# Interface replacements in a nanobody against Fulvivirga CheY

The nanobody covers a mostly helical face of the chemotaxis regulator CheY from Fulvivirga. Charged side chains lie beside exposed hydrophobic ones, with a short loop along one edge. All structures and binding effects described here are computed, and however plausible, they remain unmeasured.

Target sequence: MKKTILICDDDKDILELCTFILIKNYHIKTAPEISSARHLIAEQQPDLVLMDLWIPKIGGEAALSELKKSPDTASIPIILFSANEKIKTIASDLNADGYIKKPFSVQYLKSYISEKIGS

Starting nanobody: QVQLVESGGGLVRPGGSLRLSCAASGSTSNIFNMGWYRQAPGKQRELVARITVLGNTDYADSVKGRFTISRDNAKNAVYLQMNSLKPEDTAVYYCNARTYTVGFTDYWGQGTQVTVSS

Backbone model:
Amino acid sequence: MKKTILICDDDKDILELCTFILIKNYHIKTAPEISSARHLIAEQQPDLVLMDLWIPKIGGEAALSELKKSPDTASIPIILFSANEKIKTIASDLNADGYIKKPFSVQYLKSYISEKIGS
Amino acid sequence: QVQLVESGGGLVRPGGSLRLSCAASGSTSNIFNMGWYRQAPGKQRELVARITVLGNTDYADSVKGRFTISRDNAKNAVYLQMNSLKPEDTAVYYCNARTYTVGFTDYWGQGTQVTVSS
């Protein structure tokens, strides 16, 4: 049974690209914005979240914090996804489960997700 | 490394139809999106229609319901069926292919003129 990845990013091309790369091995759900992170997770039931740092409405930082505070969602791996040069420091400060810097190679995305979701 | 050749432009009366074609050659395996943009004199190039390798489409509001984009992956070709043409559709139409390796790269055709006039 395929695991589900939720990709949260307002860039339509990034959503389509990541879907194209990953759909062979996973069920893919996308969100171009987040108003309530807990509601989104309850609805989509992902096994891993790729979270853009600057996603409208509430932003990736607030979304991550909301999910880590709730016992229902705290165990879901959340991987930050950003072009920001300081992404490693930001991910550490926010207690994210990892990070991917944009731009990324196809092989890097595949390998990283496999490692984080399928272990 | 992607070459794009457009065809099918021309002169047509208001309310008429045209079908644009674009053939891609070269390193086509990395093509993620193909689409059509247009540029009227003195204006910026604007998106008309786009289709992804997954078959998702996106249209400019001004052409919704009148234009249809389609893709033949076996031929690496994209088509734009333009119905109910209006004088404001007059422009040079450019084929675009967007590829991804590490980051996105856009390739453009030379353009084909569409003129809608009485």
């Amino acid at each position: 049974m395929k695991k589900t990845i939720l990709i949260c990013d307002d860039d339509k091309d990034i959503l389509e690209l990541c879907t194209f790369i990953l759909i062979k091995n996973y069920h893919i759900k996308t969100a171009p914005e987040i108003s309530s992170a807990r509601h989104l997770i309850a609805e989509q039931q992902p096994d891993l979240v790729l979270m853009d740092l600057w996603i409208p409405k509430i932003g990736g930082e607030a979304a991550l914090s909301e999910l880590k505070k709730s016992p229902d969602t705290a165990s879901i791996p959340i991987i930050l996804f950003s072009a920001n040069e300081k992404i490693k420091t930001i991910a550490s400060d926010l207690n994210a489960d990892g990070y991917i810097k944009k731009p990324f190679s196809v092989q890097y995305l595949k390998s990283y997700i496999s490692e984080k979701i399928g272990s | 490394q992607v070459q794009l050749v457009e065809s099918g432009g021309g002169l047509v009366r208001p309310g008429g139809s045209l079908r644009l074609s674009c053939a891609a050659s070269g390193s086509t395996s990395n093509i993620f999106n193909m689409g059509w943009y247009r540029q009227a004199p003195g204006k910026q190039r604007e998106l008309v229609a786009r289709i992804t390798v997954l078959g998702n489409t996106d249209y400019a509001d001004s052409v919704k319901g009148r234009f249809t984009i389609s893709r033949d992956n076996a031929k690496n070709a994209v088509y734009l069926q333009m119905n109910s043409l209006k004088p404001e559709d007059t422009a040079v139409y450019y084929c675009n292919a967007r590829t991804y390796t590490v980051g996105f790269t856009d390739y453009w055709g030379q353009g084909t003129q569409v003129t809608v006039s009485s």

Numbering is sequential along each chain, without an antibody scheme. The target presents K12, D13, I14, E16, L17, F20 and V106 in helices, and P103, F104 and S105 in the loop. Both chains have an F104. Every replacement is made in the binder, and each trial is compared with the template, the best design up to that point.

## Trial 1: R98S and F104L

With R98S and F104L, the binder is predicted to hold the target far more loosely. In the template's CDR3, R98 forms a salt bridge with target D13, and binder F104 lies against target D13 and L17. The variant has no reliable modeled placement. Losing either the charge or the ring could be responsible, and the template stands.

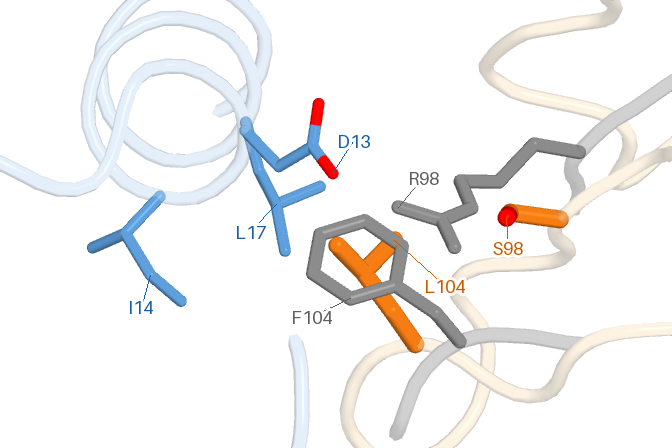
R98S and F104L near target D13, I14 and L17, with old side chains in gray, new ones in orange and target residues in blue. Dashes in these pictures mark polar contacts in a single prediction; some don't hold up in repeat predictions, and the text doesn't count them.

## Trial 2: R50F

After R50F, the binder is expected to lose affinity. In CDR2, R50 pairs with target D13, whereas phenylalanine finds no lasting partner, and binder N56 stops leaning on target E16. An uncharged ring probably suits this polar spot poorly, and R50 stays.

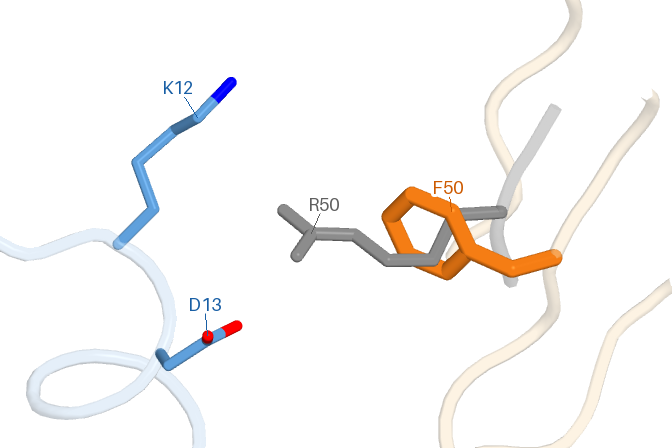
R50F near target K12 and D13.

## Trial 3: F104E

Consider F104E, which is predicted to hurt binding severely. The binder ring that covers target D13 and L17 becomes a carboxylate, and no dependable pose emerges. Glutamate would plausibly repel D13 while offering L17 little hydrophobic surface. It is discarded.

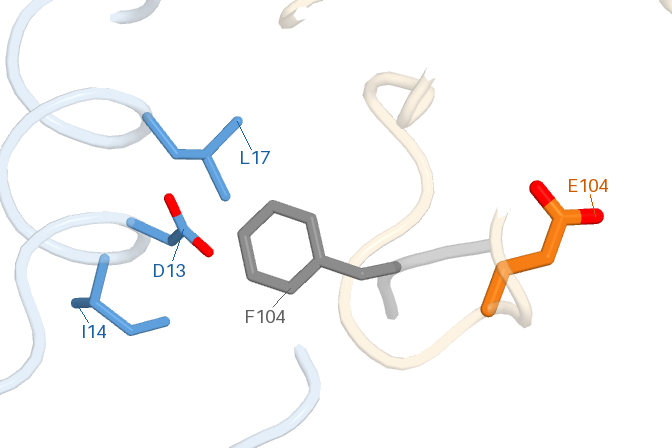
F104E laid onto the template's pose, with target D13, I14 and L17.

## Trial 4: Y100R and V102M

Modeled here are Y100R and V102M, which appear to impair binding greatly. Binder Y100 rests on target L17 and hydrogen-bonds to the backbone of target F104, while binder V102 meets target P103 and S105. The variant's placement is uncertain. A charge beside L17 may be costly, but methionine could contribute too, and neither is kept.

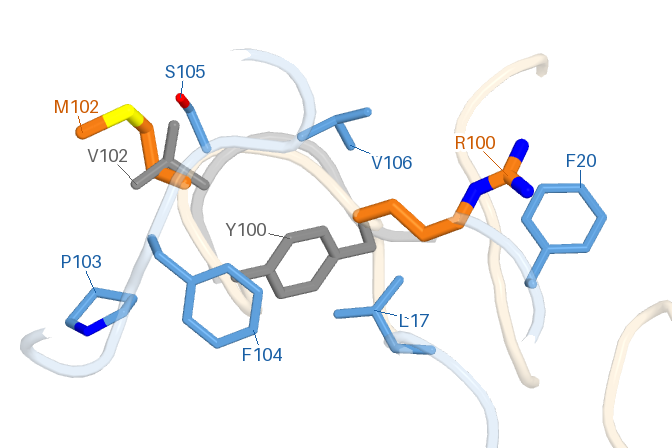
Y100R and V102M near target L17, F20 and the P103–V106 segment.

## Trial 5: R98K and V102L

With R98K and V102L, the binder is predicted to hold the target more tightly. K98 lies against target D13 without arginine's salt bridge, and binder R50 also loses its bridge to D13. L102 keeps valine's contacts with target P103 and S105 and reaches target F104 as well. Fuller coverage of the loop may explain the gain, although neither replacement is isolated. Both enter the template.

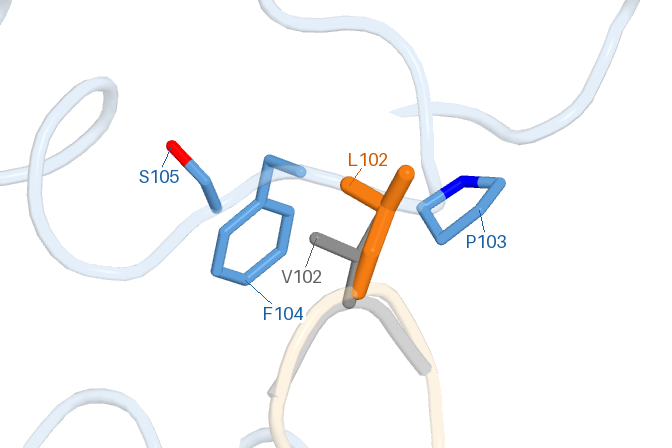
V102L beside target P103, F104 and S105.

## Trial 6: N33Y and L102I

After N33Y and L102I, predicted affinity falls. In CDR1, N33 now only grazes target D13, whereas tyrosine presses against it and forms a hydrogen bond. Binder R50 also regains its bridge to D13. However, I102 does not reach target F104, and binder T52 lets go of target E16. These losses may outweigh the gains, and the template is unchanged.

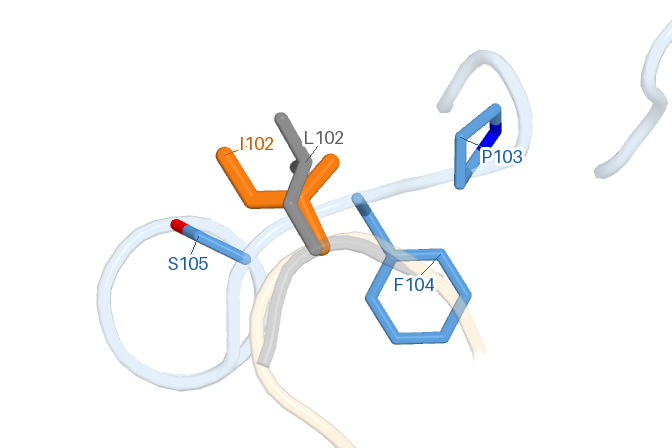
L102I beside target P103, F104 and S105.

## Trial 7: N33R

Consider N33R, which is predicted to help binding. Where asparagine skims target D13, arginine forms salt bridges with both D13 and E16. Binder F32 gains contact with target F20, while binder L54 leaves F20 and binder T52 and N56 lose their hydrogen bonds to E16. A long cation spanning the neighboring acids seems worth this exchange, and R33 joins the template.

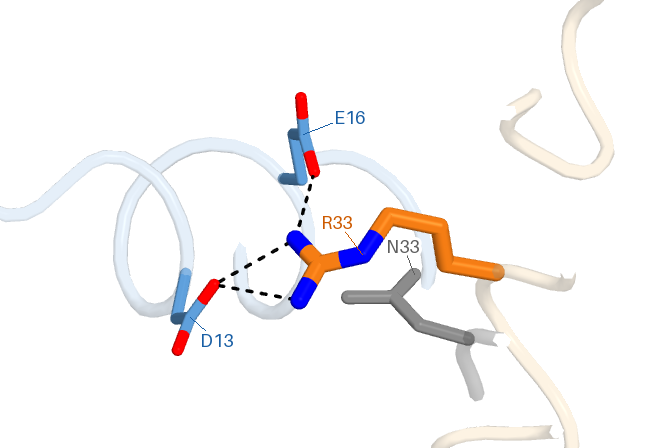
N33R beside target D13 and E16.

## Trial 8: R33N and L102T

Modeled here are R33N and L102T, which appear to weaken binding sharply. The return to asparagine removes the bridges to target D13 and E16, and the smaller, polar T102 only brushes the target loop. Binder L54 and N56 recover their contacts with target F20 and E16, while binder F32 loses F20. The reversal undoes a known predicted gain, and threonine probably adds to the cost. Both are discarded.

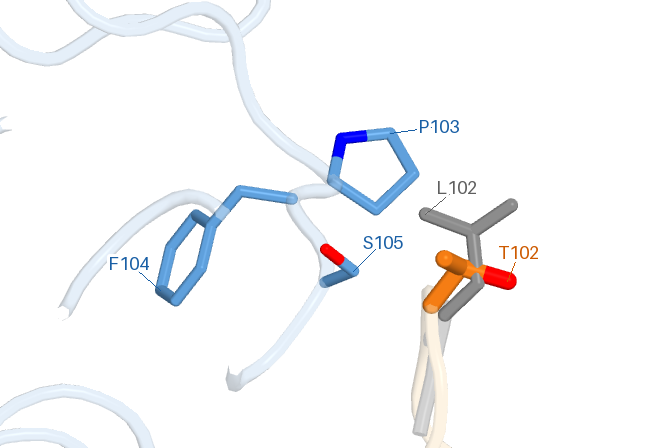
L102T beside target P103, F104 and S105.

## Trial 9: F32Y

With F32Y, the binder is predicted to hold the target more loosely. Both rings lie against target E16, L17 and F20, so the contacts do not explain the loss. The added hydroxyl may be awkward to accommodate there. F32 stays.

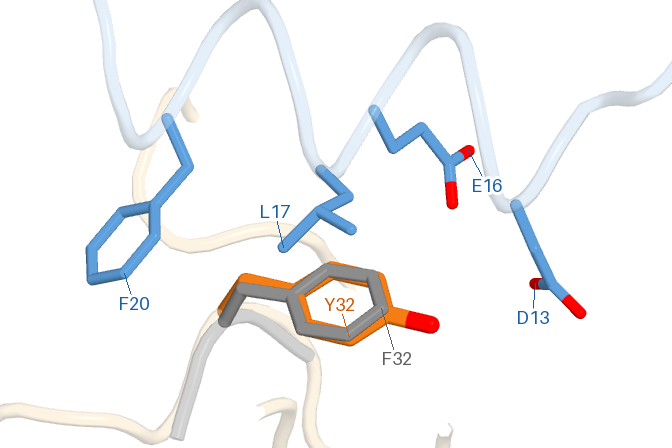
F32Y near target D13, E16, L17 and F20.

## Trial 10: F32L and L102V

After F32L and L102V, a loss of affinity is expected. L32 keeps target L17 but gives up E16 and F20, V102 falls short of target F104, and binder R33 loses its bridge to E16. Binder T52 gains a hydrogen bond to E16, and L54 settles against E16 and F20, apparently without compensating. The template stands.

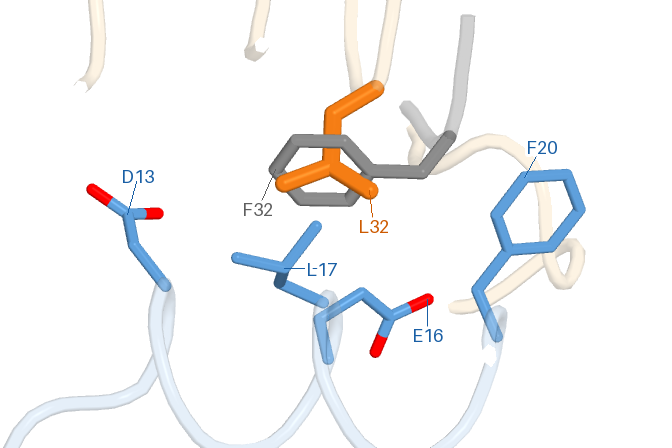
F32L near target D13, E16, L17 and F20.

## Trial 11: D58E and T101S

Consider D58E and T101S, which leave predicted binding about the same. E58 preserves the salt bridge to target K12, suggesting that either acid can serve. Binder T101 has only a faint contact with target F104, S105 and V106, and serine makes no persistent one. Neither is adopted.

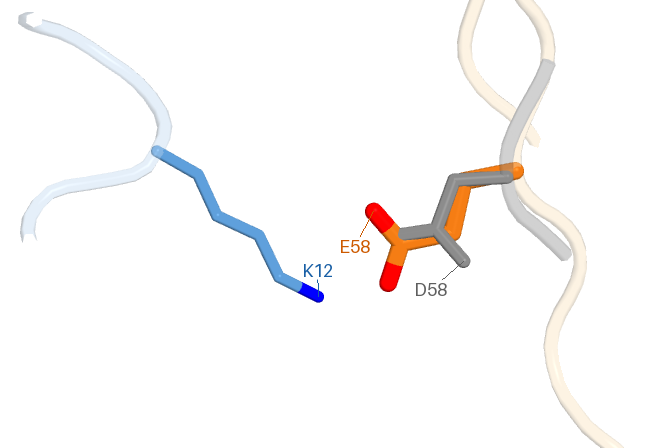
D58E beside target K12.

## Trial 12: Y100L and T101D

Modeled here are Y100L and T101D, which appear to impair binding greatly. No trustworthy pose results. Leucine lacks the ring with which binder Y100 lies against target L17 and F104, and its side chain cannot hydrogen-bond to the target backbone. Since T101 is peripheral, the missing tyrosine is the likelier cause, though it is not isolated. The pair is discarded.

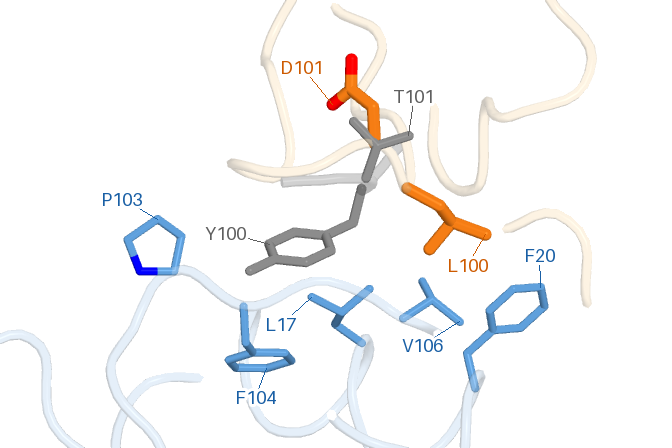
Y100L and T101D near target L17, F20, P103, F104 and V106.

## Trial 13: I31R and F32Y

With I31R and F32Y, the binder is predicted to hold the target far more loosely, and its placement becomes uncertain. In the template, I31 skims target F20 and F32 covers E16, L17 and F20. F32Y alone gives a smaller loss, so a charge near this hydrophobic patch probably adds a penalty. Neither is kept.

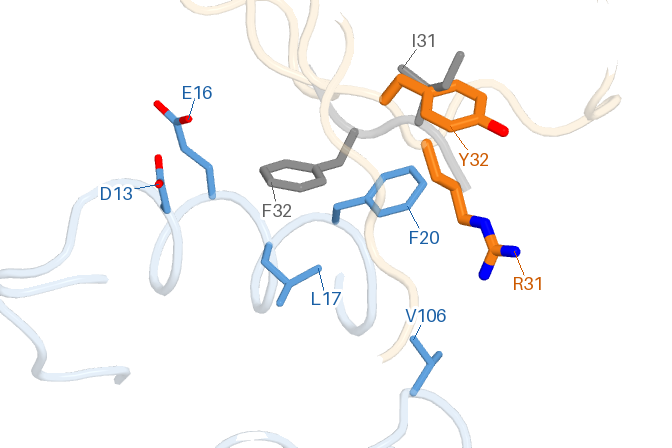
I31R and F32Y laid onto the template's pose, with target D13, E16, L17, F20 and V106.

## Trial 14: S29A

After S29A, predicted affinity is on a par with the template's. Serine and alanine both sit at the fringe of CDR1, scarcely meeting target F20, so the hydroxyl seems to contribute little. S29 stays.

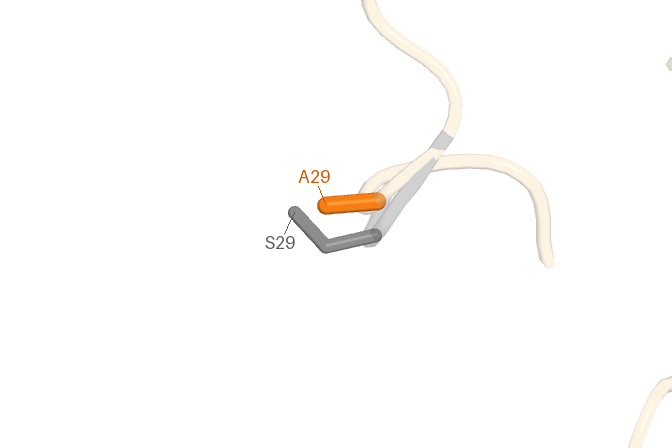
S29A, with no target residue close enough to be drawn.

## Trial 15: F104Y

Consider F104Y, which makes little difference to predicted binding. Binder F104 now lies against target D13, I14 and L17. Tyrosine keeps D13 and L17 and trades the I14 packing for a hydrogen bond to that residue's backbone. The exchange seems even, and phenylalanine is retained.

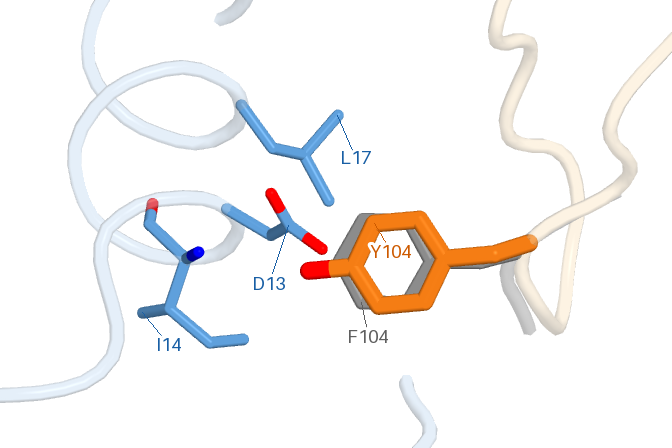
F104Y beside target D13, I14 and L17.

## Trial 16: R50K and D58R

Modeled here are R50K and D58R, which appear to impair binding. R50 sits near the like charge of target K12, whereas K50 lightly contacts target D13 and E16. R58 lies against K12 but turns a salt bridge into a meeting of positive charges. That reversal is the likelier cause, and the template stands.

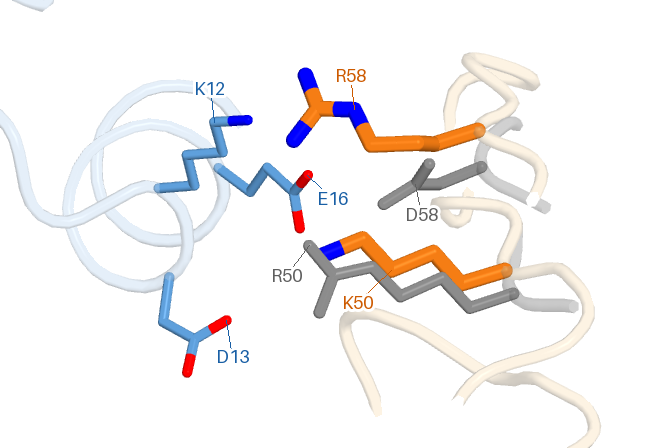
R50K and D58R near target K12, D13 and E16.

## Trial 17: F32V and R33K

With F32V and R33K, the binder is predicted to hold the target about as tightly as the template does. V32 gives up the ring's packing and only grazes target L17, while K33 bridges to target D13 but not E16. Binder T52 gains a hydrogen bond to E16, and L54 moves against E16 and F20. CDR2 may compensate here, although similar gains accompany a loss in trial 10, so the contacts explain the parity only in part. Neither replacement is adopted.

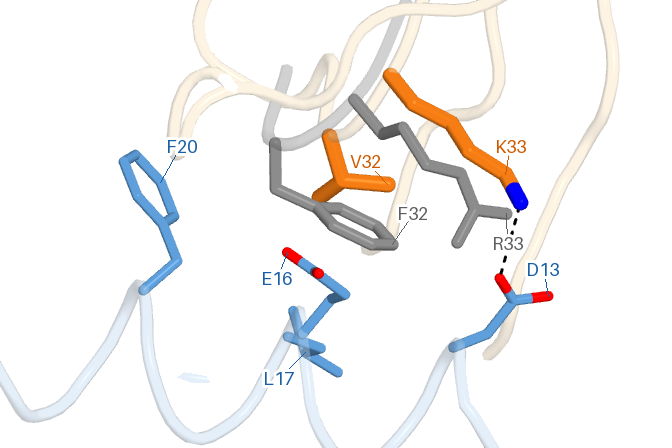
F32V and R33K near target D13, E16, L17 and F20.

## Trial 18: S29I and F104W

After S29I and F104W, the binder is expected to lose affinity. I29 loses serine's faint contact with target F20, and W104 retains target D13 but not I14 or L17. The binder shifts, taking F32 off target E16, L17 and F20, while binder N30 meets F20 and I31 meets L17 and F20. Tryptophan may be too bulky, though isoleucine could share the blame. Both are discarded.

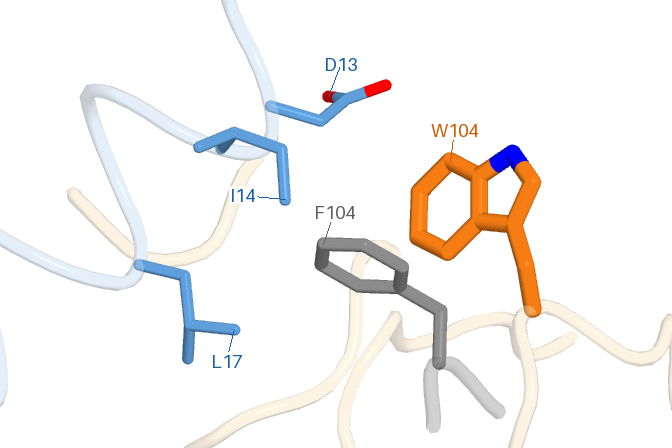
F104W near target D13, I14 and L17.

## Trial 19: L54P and T101D

Consider L54P and T101D, which are predicted to help binding. Binder L54 rests on target I23 and T101 grazes target F104, S105 and V106, yet neither new residue contacts the target consistently. The only added contact is binder R50 against target K12, which hardly explains the gain. Proline may stiffen CDR2, or aspartate may alter CDR3 or the overall charge favorably. Both enter the template.

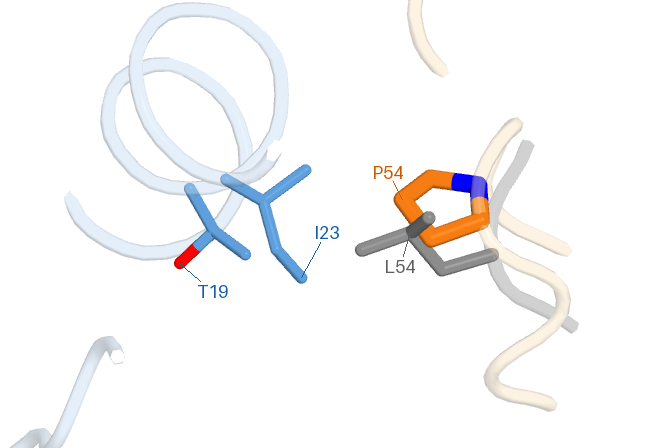
L54P near target T19 and I23.

## The resulting design

The best design carries N33R, L54P, R98K, T101D and V102L. It is predicted to bind far better than the starting nanobody, and its interface is modeled with confidence.

Final nanobody: QVQLVESGGGLVRPGGSLRLSCAASGSTSNIFRMGWYRQAPGKQRELVARITVPGNTDYADSVKGRFTISRDNAKNAVYLQMNSLKPEDTAVYYCNAKTYDLGFTDYWGQGTQVTVSS

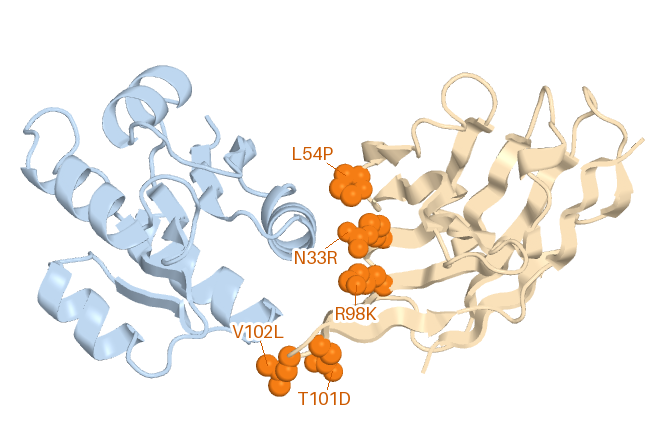
The final complex, with the target in pale blue, the binder in pale orange and the side chains that differ from the start as orange spheres.

## What the predictions favor

The predictions favor charges that complement the target helix. In the final model, binder R33 spans target D13 and E16, K98 forms a salt bridge with D13, and D58 pairs with target K12, a role glutamate also appears to fill. Position 50 fares better with arginine than with phenylalanine.

The hydrophobic surface favors well-fitted rings. Binder Y100 covers target L17 and F104 and bonds to the loop backbone, while phenylalanine or tyrosine at binder position 104 covers target D13 and L17. Binder F32 lies across target E16, L17 and F20, although valine is tolerated there alongside K33. Binder T52 and V53 add contacts with E16 and F20, respectively. Against the target loop, leucine is the preferred residue at binder position 102. Positions 29 and 101 are peripheral, and position 54 need not touch the target.

The clearest replacements to avoid are an acid at binder position 104, tyrosine at 32 and phenylalanine at 50. Evidence from paired replacements also argues, less firmly, against losing Y100, placing a positive charge at 31 or 58, using tryptophan at 104, and putting a β-branched residue at 102.